The binder covers a surface of the target built from several segments. Helical residues Phe71, Glu74, Ala78 and Leu81 form a partly greasy patch, with Phe75 beside them, and a loop from Leu43 to Pro47 forms a rim. Between and beyond these lie strands carrying Ala104, Gln108, Ala117, Tyr119, Leu160 and Val162. Charge is scattered around the site, with target Asp45, Asp113 and Asp174 on the acidic side and Arg149 and Arg159 on the basic side. The target is an Imm52 family immunity protein from Stenotrophomonas, and the sequence used may be only one domain of it. Immunity proteins of this kind generally protect bacteria from toxins.

Target sequence: MNITLTCSLPVMQLDAEGACREAAGWIDRLSSVHPHFEEWWVLPDGPNDHHVGFRDAAATLSSIHKADEKFYREFPGAHALGSTGLALTNGRTEQLWKERGKVALVVQPASGDVTLAIYRIEAVYKAPGHMVWSLLKALSSDPRVTYARTNVQALVAGRLVVYSIDRSVYPHRDFLGWMGYVDHALLPEQLPEASRMERHGKGTLILATDLLDVAEPSAVEQVNRVEIRLAELGLLPVTDARLGG

The binder is a nanobody, numbered sequentially along the chain shown.

Starting binder sequence: DVQLVESGGGLVQPGGSLRLSCAASGRTIEYYDMGWFRQAPGKEREFVVAINRLDIISDAVSLEGRFTISRDNAKNTVYLQINSLRPEDTAVYYCASSKAFFRGGRLLEEFVQYWGQGTLVTVSS

Predicted complex (target, then binder):
């Protein structure tokens, strides 16, 4: 199964240097969790481009500048949004991905999102739930994080099933998924449906179910009940459903 | 720099299925977020589903999971599987590409960089 952990932050209008500093901060938080999150490469922008090691600050900054300038040429008003950010992976070769597992980090200051994707997590980590929980805790340590969610996707009988698309409850709200974070202190009696809760900074880490197997109705139903409760508490964000929600 | 060509549209009965294809030029789809939009007669174009260059999927939740996106980087092609077709699914379907999702993780129509020509899907009894 593949997982996608997304943290929501206030939108920031940063320049390319600011976007680079943001990515460095997120990498630093992730690197404390496991060695697989220590080394990163900026993704190529086309077939005639190549991976740039994130530790090469000048080349990284040049990659962000080039991507931003290409985007601003297509959309001149987009300068007001600031840098488009960057996308990173933990390996520049199929061999490294086989050894480490494939991981992606997307830092988008202009949209207020940081996304961590882990591919085939159960093939790489002995305790996938513990790994995702540790990553969630590390990312939500940033006091700017207002919400976090974990999407799960897997093949079920040859069909791709995505929790947020195929199993979530609300058409016009965000989801929580497997686990997440809300920036409110919750008491256990406010969310009795959750498998685990933990106070974290000014907010609460929430494990909706021990394992979100999207093919298992009881696991999906438990996550659904947690999301319904969060919506009742006013803690499940409303989204604009036009493009992504 | 990118040319997108849709195919697989046509006339289908309610409850049927179709698979749309989007062929891209120049071995490009692995570097772009790819998506599908549709425009029904007399309506505004609406977002259907997208897959980013890292295989993260985003959709319009109102589509009730009947729409499945996939990509094949070796063939430089994106697919849209439409199941349990209804008369209200009648529309021109457009393939789209962008470098990033914007504003709350959404692919906004105003930031689509490349559009296909569209392929017509007609659902009738």
């Amino acid at each position: 199964m593949n997982i996608t952990l997304t943290c929501s932050l206030p939108v920031m209008q940063l320049d390319a240097e600011g976007a680079c500093r943001e990515a460095a901060g997120w990498i630093d938080r992730l690197s404390s969790v496991h060695p697989h999150f220590e080394e990163w490469w900026v993704l190529p922008d086309g077939p005639n481009d190549h991976h740039v090691g994130f530790r090469d600050a000048a080349a990284t900054l040049s990659s962000i500048h080039k991507a931003d300038e290409k985007f601003y040429r297509e959309f001149p008003g987009a300068h007001a949004l600031g840098s488009t950010g960057l996308a990173l992976t933990n390996g520049r070769t199929e061999q490294l991905w086989k050894e480490r597992g494939k991981v992606a980090l997307v830092v988008q200051p202009a949209s207020g999102d940081v996304t961590l994707a882990i591919y085939r997590i159960e093939a790489v980590y002995k305790a996938p739930g513990h790994m995702v929980w540790s990553l969630l805790k590390a990312l939500s340590s940033d006091p700017r994080v207002t919400y976090a969610r974990t999407n799960v996707q897997a093949l079920v009988a040859g069909r791709l099933v995505v929790y947020s698309i195929d199993r979530s409850v609300y058409p016009h709200r965000d989801f929580l998924g497997w686990m997440g974070y809300v920036d409110h202190a919750l008491l256990p009696e406010q969310l009795p449906e959750a498998s685990r809760m933990e106070r974290h900074g000014k907010g609460t880490l929430i494990l909706a179910t021990d394992l979100l197997d999207v093919a298992e109705p009881s696991a999906v139903e438990q996550v659904n009940r947690v999301e319904i409760r969060l919506a009742e508490l006013g803690l499940l964000p409303v989204t604009d459903a036009r493009l992504g929600g | 720099d990118v040319q997108l060509v849709e195919s697989g549209g046509g006339l289908v009965q309610p409850g049927g299925s179709l698979r749309l294809s989007c062929a891209a030029s120049g071995r490009t789809i692995e570097y772009y977020d790819m998506g599908w939009f549709r425009q029904a007669p007399g309506k505004e174009r609406e977002f259907v589903v997208a897959i980013n260059r890292l295989d993260i999927i985003s959709d319009a939740v109102s589509l009730e999971g009947r729409f499945t996106i996939s990509r094949d980087n070796a063939k430089n092609t994106v697919y849209l599987q439409i199941n349990s077709l209804r008369p209200e699914d009648t529309a021109v379907y457009y393939c789209a590409s962008s470098k990033a999702f914007f504003r709350g993780g959404r692919l906004l129509e105003e930031f689509v960089q490349y559009w296909g020509q569209g392929t017509l899907v007609t659902v009738s009894s």

Every structure and every verdict here is computed, and no experiment stands behind any of them.

In the starting model, the first binding loop places binder Tyr31 against the target's 44–47 rim. The second loop lays Leu54 on target Leu43 and Ala104, Ile56 on Thr4 and Ala117, Ile57 on Val162, and Asp59 on Ile165. The long third loop contributes Lys99, which pairs with target Asp45, Leu108, which rests on Leu243, and Phe111, which sits among Phe71, Phe75 and Leu81. Each step below is judged against the working design, which at first is this starting binder.

The first step makes one change, Tyr31Ser, and it is predicted to weaken binding severely. Tyr31 lies in the first loop and covers target Pro44, Asp45, Gly46 and Pro47. With serine the model no longer settles on a trustworthy placement, so no new contacts can be read. The likely reason is size: serine is too small to cover a rim that the aromatic ring had filled. The working design stays as it is.

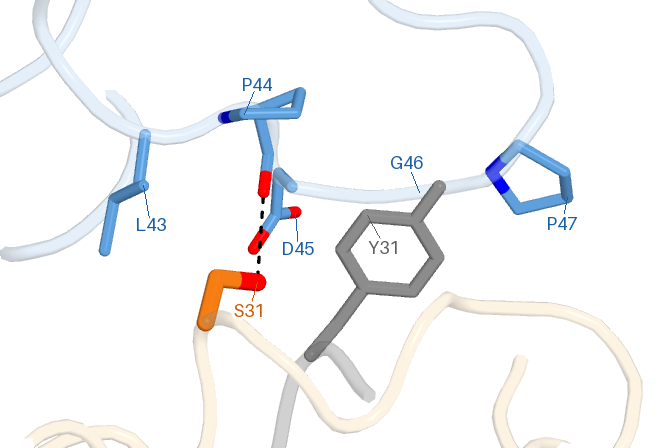
Tyr31Ser beside target Leu43, Pro44, Asp45, Gly46 and Pro47, with the old side chain gray, the new one orange and the target's residues blue. Dashes in these pictures mark polar contacts in a single prediction; the discussion ignores those that don't recur across predictions.

The next step is Phe111Gly, in the third loop. A large predicted loss of affinity follows, and the change is dropped. Phe111 packs against target Phe71, Phe75 and Leu81, a distinctly hydrophobic group. Glycine has no side chain to offer them, which probably leaves this patch uncovered, and the modelled complex loses its definition.

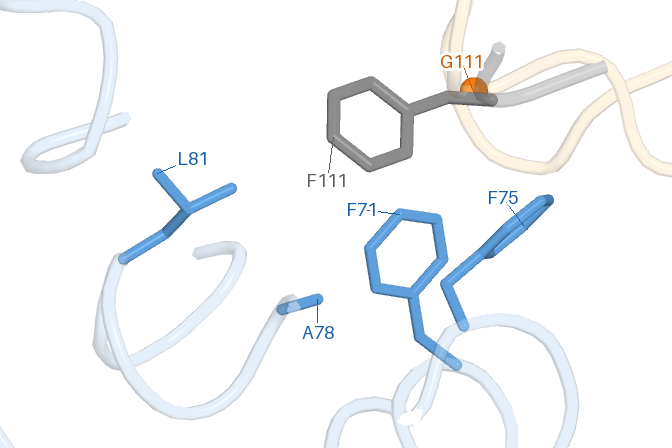
Phe111Gly laid onto the earlier design's pose, near target Phe71, Phe75, Ala78 and Leu81.

Tyr31Leu/Leu108Glu changes the first and third loops together. Predicted affinity decreases sharply, and the working design is kept. Leucine at 31 keeps the greasy character but not the aromatic ring that lay over the 44–47 rim, while glutamate at 108 puts a charge where a leucine had rested on target Leu243. Either could plausibly hurt, and the pair cannot be separated here. No dependable new contacts are available for either residue.

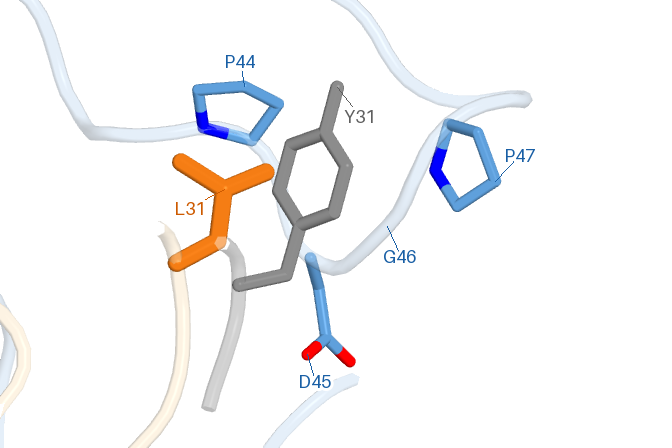
Tyr31Leu beside target Pro44, Asp45, Gly46 and Pro47.

The following step, Ile56Gln/Glu110Tyr, is expected to reduce affinity by a wide margin, so neither change is carried forward. Ile56, in the second loop, packs on target Thr4 and Ala117; Glu110, in the third, only grazes Phe75. Glutamine is polar and may suit the spot beside Ala117 less well than isoleucine does. Even so, the two changes arrive together, and the loss belongs to the pair.

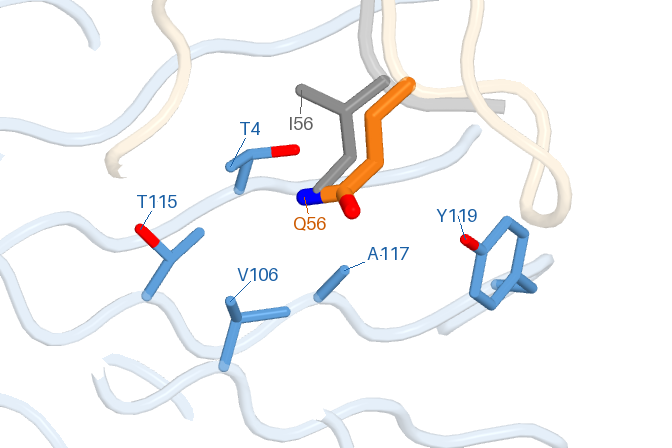
Ile56Gln among target Thr4, Val106, Thr115, Ala117 and Tyr119.

Asp59Asn/Phe102Asp/Phe111Leu alters three positions at once. The combination is predicted to bind far more weakly, and the working design stands. Asp59 packs on target Ile165, Phe102 lightly touches Ser111, and Phe111 fills the Phe71, Phe75 and Leu81 patch. The set removes one negative charge, introduces another, and replaces an aromatic ring with a smaller aliphatic side chain. Any of these may contribute, but the model gives no reliable interface from which to apportion blame.

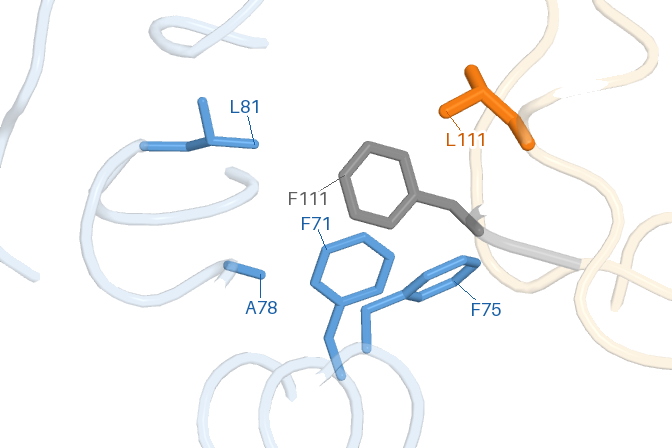
Phe111Leu near target Phe71, Phe75, Ala78 and Leu81.

Position 31 returns with Tyr31Arg, and the outcome is a large predicted loss in binding strength. The change is not kept. Arginine is long enough to reach the rim and could in principle meet target Asp45, yet the complex is no longer modelled with confidence. Set beside the serine and leucine versions, this suggests that neither length nor charge stands in for an aromatic ring over Pro44 and Pro47, though the leucine test carried a second change.

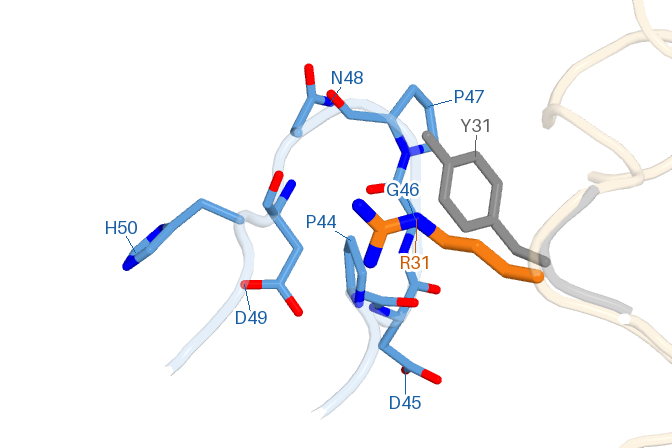
Tyr31Arg laid onto the earlier design's pose, with target residues from Pro44 to His50.

Phe102Leu, in the third loop, leaves predicted affinity essentially where it was, and the working design keeps its phenylalanine. Phe102 makes only slight contact with target Ser111; leucine touches Ser111 and Gln108 just as lightly. Nearby, binder Ala100 comes to rest on target Phe71, while Arg103 loses a side-chain hydrogen bond to the backbone of Ala110. One hydrophobic side chain replacing another at a lightly used position is a reasonable explanation for so little movement.

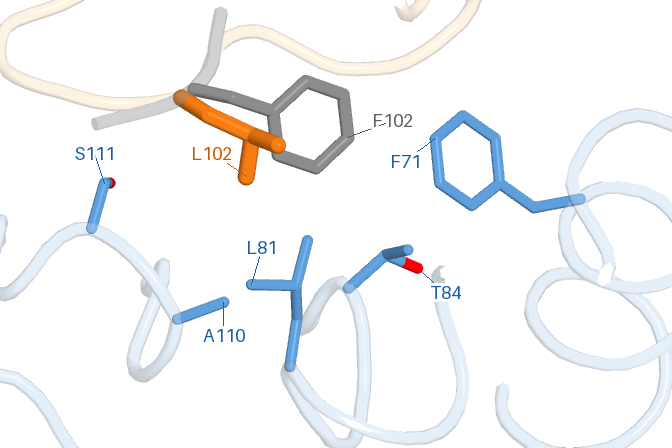
Phe102Leu near target Phe71, Leu81, Thr84, Ala110 and Ser111.

The next step, Ala100Gly, is predicted to strengthen binding, a plain gain, and it is carried forward. The residue itself changes little, brushing target Gln108 before and after. The differences lie elsewhere: binder Arg53 gains a side-chain hydrogen bond to the backbone of Pro44, and Arg106 gains one to Thr239, while Lys99 and Arg103 lose theirs to the backbones of Asp45 and Ala110. Glycine's flexibility may let the loop resettle, but with two bonds gained and two lost, the contacts do not really explain the gain.

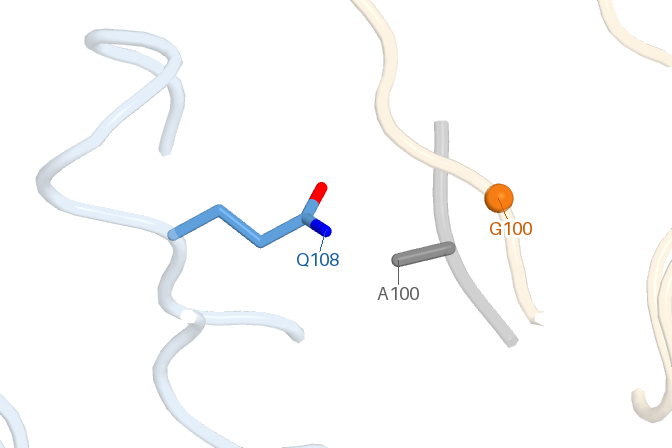
Ala100Gly beside target Gln108.

With glycine at 100 in the working design, Gly104Arg comes next, and predicted affinity is about the same. The change is not adopted. Gly104 lightly touches target Asp113 and Arg149. Arginine there makes a backbone hydrogen bond to Asp113 and a salt bridge with Asp174, a sensible pairing of opposite charges. Why these additions bring no predicted benefit is not clear from the contacts.

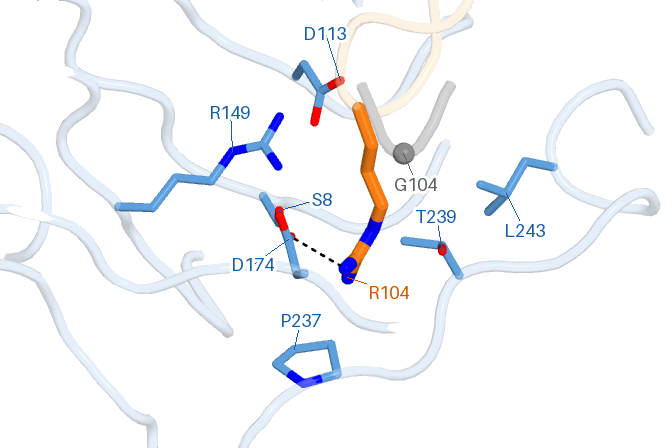
Gly104Arg among target Ser8, Asp113, Arg149, Asp174, Pro237, Thr239 and Leu243.

Arg103Phe, one position earlier, is predicted to bind more weakly, and the working design keeps arginine. Arg103 only skims target Val11, Ser111 and Asp113; phenylalanine packs on Ala110 and Ser111 instead. Meanwhile Phe102 loses its backbone hydrogen bond to Ser111 and Arg106 its bond to Thr239. In this setting, the added packing probably does not repay the lost polar contacts.

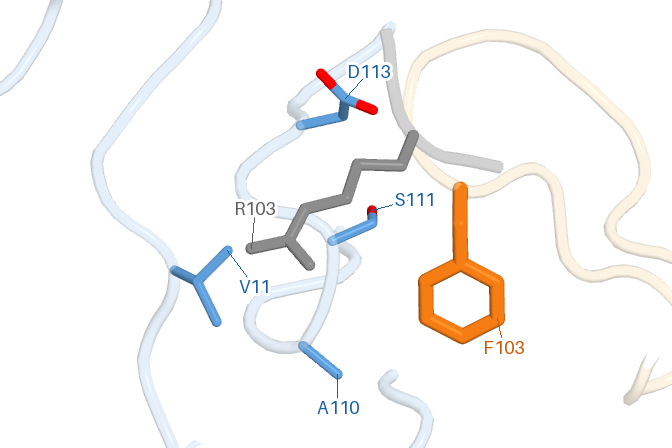
Arg103Phe beside target Val11, Ala110, Ser111 and Asp113.

Asp33Ala/Ile57Tyr/Gly104Arg combines changes in all three loops. Predicted affinity increases plainly, and all three changes enter the working design. Position 33 has no steady target contact with either residue. Ile57 had lightly touched several residues; tyrosine now packs on target Gln153, Leu160, Val162 and Ile165, where a larger aromatic side chain can cover more surface. Arg104 makes its backbone hydrogen bond to Asp113, and binder Arg27 gains a salt bridge with Glu74. Since Gly104Arg alone made no difference earlier, Tyr57 is a plausible contributor, but the set does not isolate it.

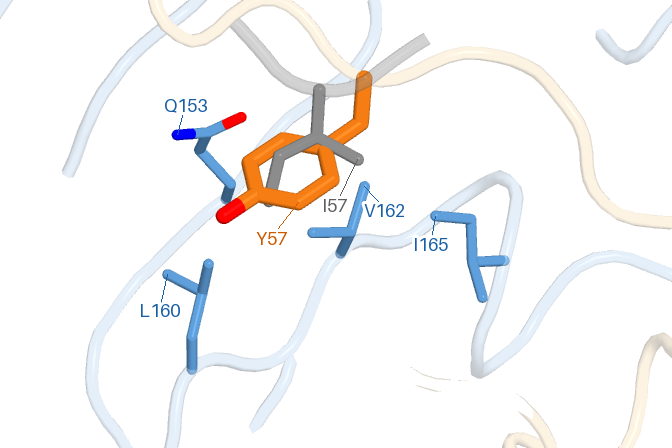
Ile57Tyr with target Gln153, Leu160, Val162 and Ile165.

On this new background, Gly100Ala/Arg103Phe restores alanine at 100 and brings phenylalanine back to 103. The pair is predicted to bind more tightly, again a plain gain, and both changes are carried forward. Ala100 now packs on target Phe71, and Phe103 on Ala110, Ser111 and Leu243. Lys99 regains its side-chain hydrogen bond to the backbone of Asp45, and Phe102 makes a backbone bond to Gln108, although Arg27's salt bridge with Glu74 disappears. Phe103 looked unfavorable earlier, so its value probably depends on its surroundings; which of the altered neighbors matters cannot be told.

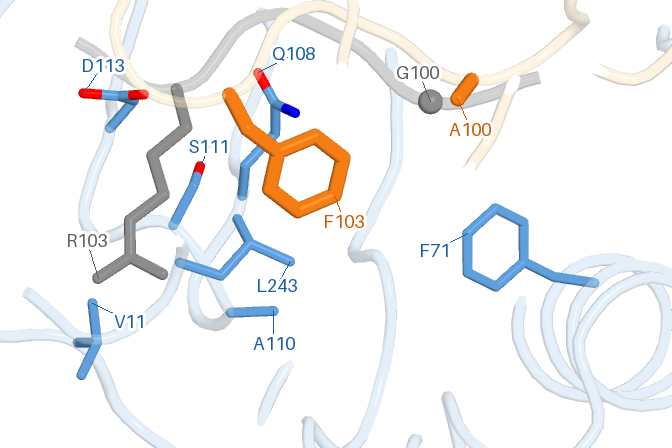
Arg103Phe and Gly100Ala near target Val11, Phe71, Gln108, Ala110, Ser111, Asp113 and Leu243.

Leu54Thr/Asp55Gln/Asp59Glu works entirely in the second loop. It is expected to reduce affinity greatly, and the working design is unchanged. Leu54 packs on target Leu43 and Ala104 and makes a backbone hydrogen bond to Tyr119; Asp55 barely reaches Gln153; Asp59 forms a salt bridge with Arg149 despite sitting near the like-charged Asp174. Threonine is smaller and more polar than leucine, which may cost hydrophobic cover, but the three changes share the loss. The modelled pose is too uncertain to show what replaces the old contacts.

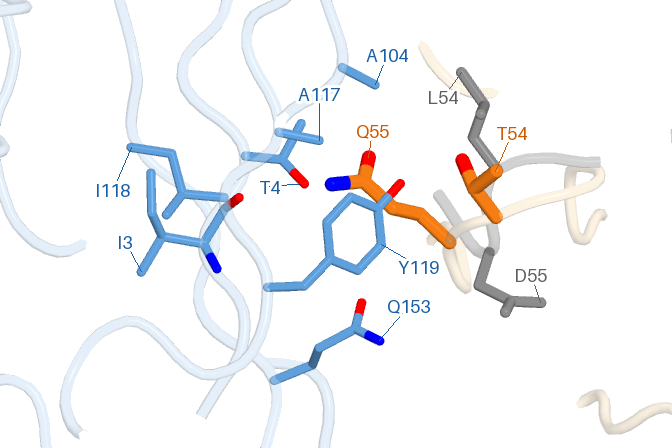
Leu54Thr and Asp55Gln laid onto the earlier design's pose, near target Ile3, Thr4, Ala104, Ala117, Ile118, Tyr119 and Gln153.

Arg104Asp is a single change in the third loop, and it brings a large predicted loss. The working design keeps arginine. Arg104's side chain hydrogen-bonds to the backbones of target Leu9 and Ser111, and its own backbone bonds to Asp113. Aspartate reverses the charge close to Asp113, so repulsion is a likely cause. That also fits the glycine found here earlier, which is neutral and was tolerated.

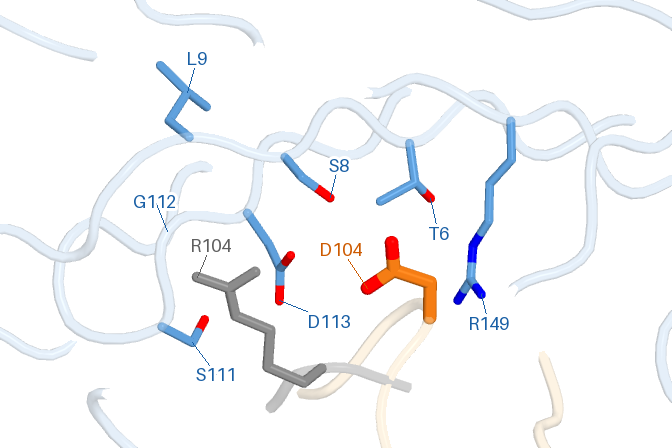
Arg104Asp laid onto the earlier design's pose, among target Thr6, Ser8, Leu9, Ser111, Gly112, Asp113 and Arg149.

The best design is therefore the one reached with Gly100Ala/Arg103Phe. It differs from the starting binder by Asp33Ala, Ile57Tyr, Arg103Phe and Gly104Arg, with position 100 back to its original alanine, and it is predicted to bind far more tightly than the start.

Final binder sequence: DVQLVESGGGLVQPGGSLRLSCAASGRTIEYYAMGWFRQAPGKEREFVVAINRLDIYSDAVSLEGRFTISRDNAKNTVYLQINSLRPEDTAVYYCASSKAFFFRGRLLEEFVQYWGQGTLVTVSS

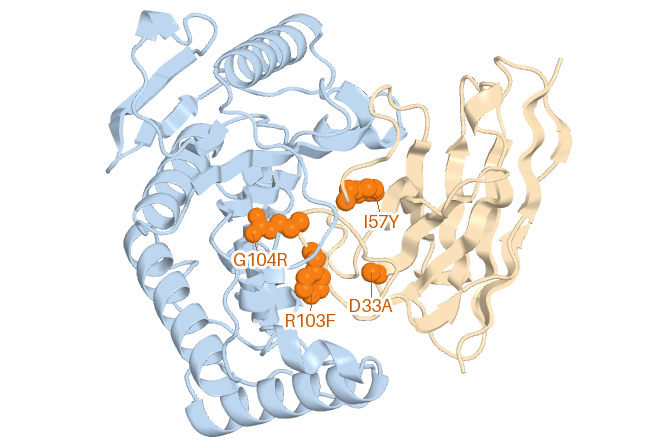
The whole final complex, with the target pale blue, the binder pale orange and the side chains that differ from the start shown as orange spheres.

Taken together, the predictions favor a binder that meets this target with aromatic and hydrophobic side chains, framed by a few well-placed charges. Position 31 wants tyrosine over the target's 44–47 rim; serine and arginine each fail alone, and leucine fails in company. Position 111 wants phenylalanine against Phe71, Phe75 and Leu81, since removing the side chain is costly. Tyrosine at 57 and phenylalanine at 103 belong to the strongest predicted combination, but 103 depends on context and 57 was never tested alone. Position 100 accepts either glycine or alanine, and 102 accepts phenylalanine or leucine. Leucine at 54 and isoleucine at 56 are best left hydrophobic, and Asp59 best left alone, though the evidence comes only from combined changes. Lys99 is worth keeping for its pairing with target Asp45. At 104, arginine or glycine is workable, but an acidic residue facing Asp113 is the thing to avoid.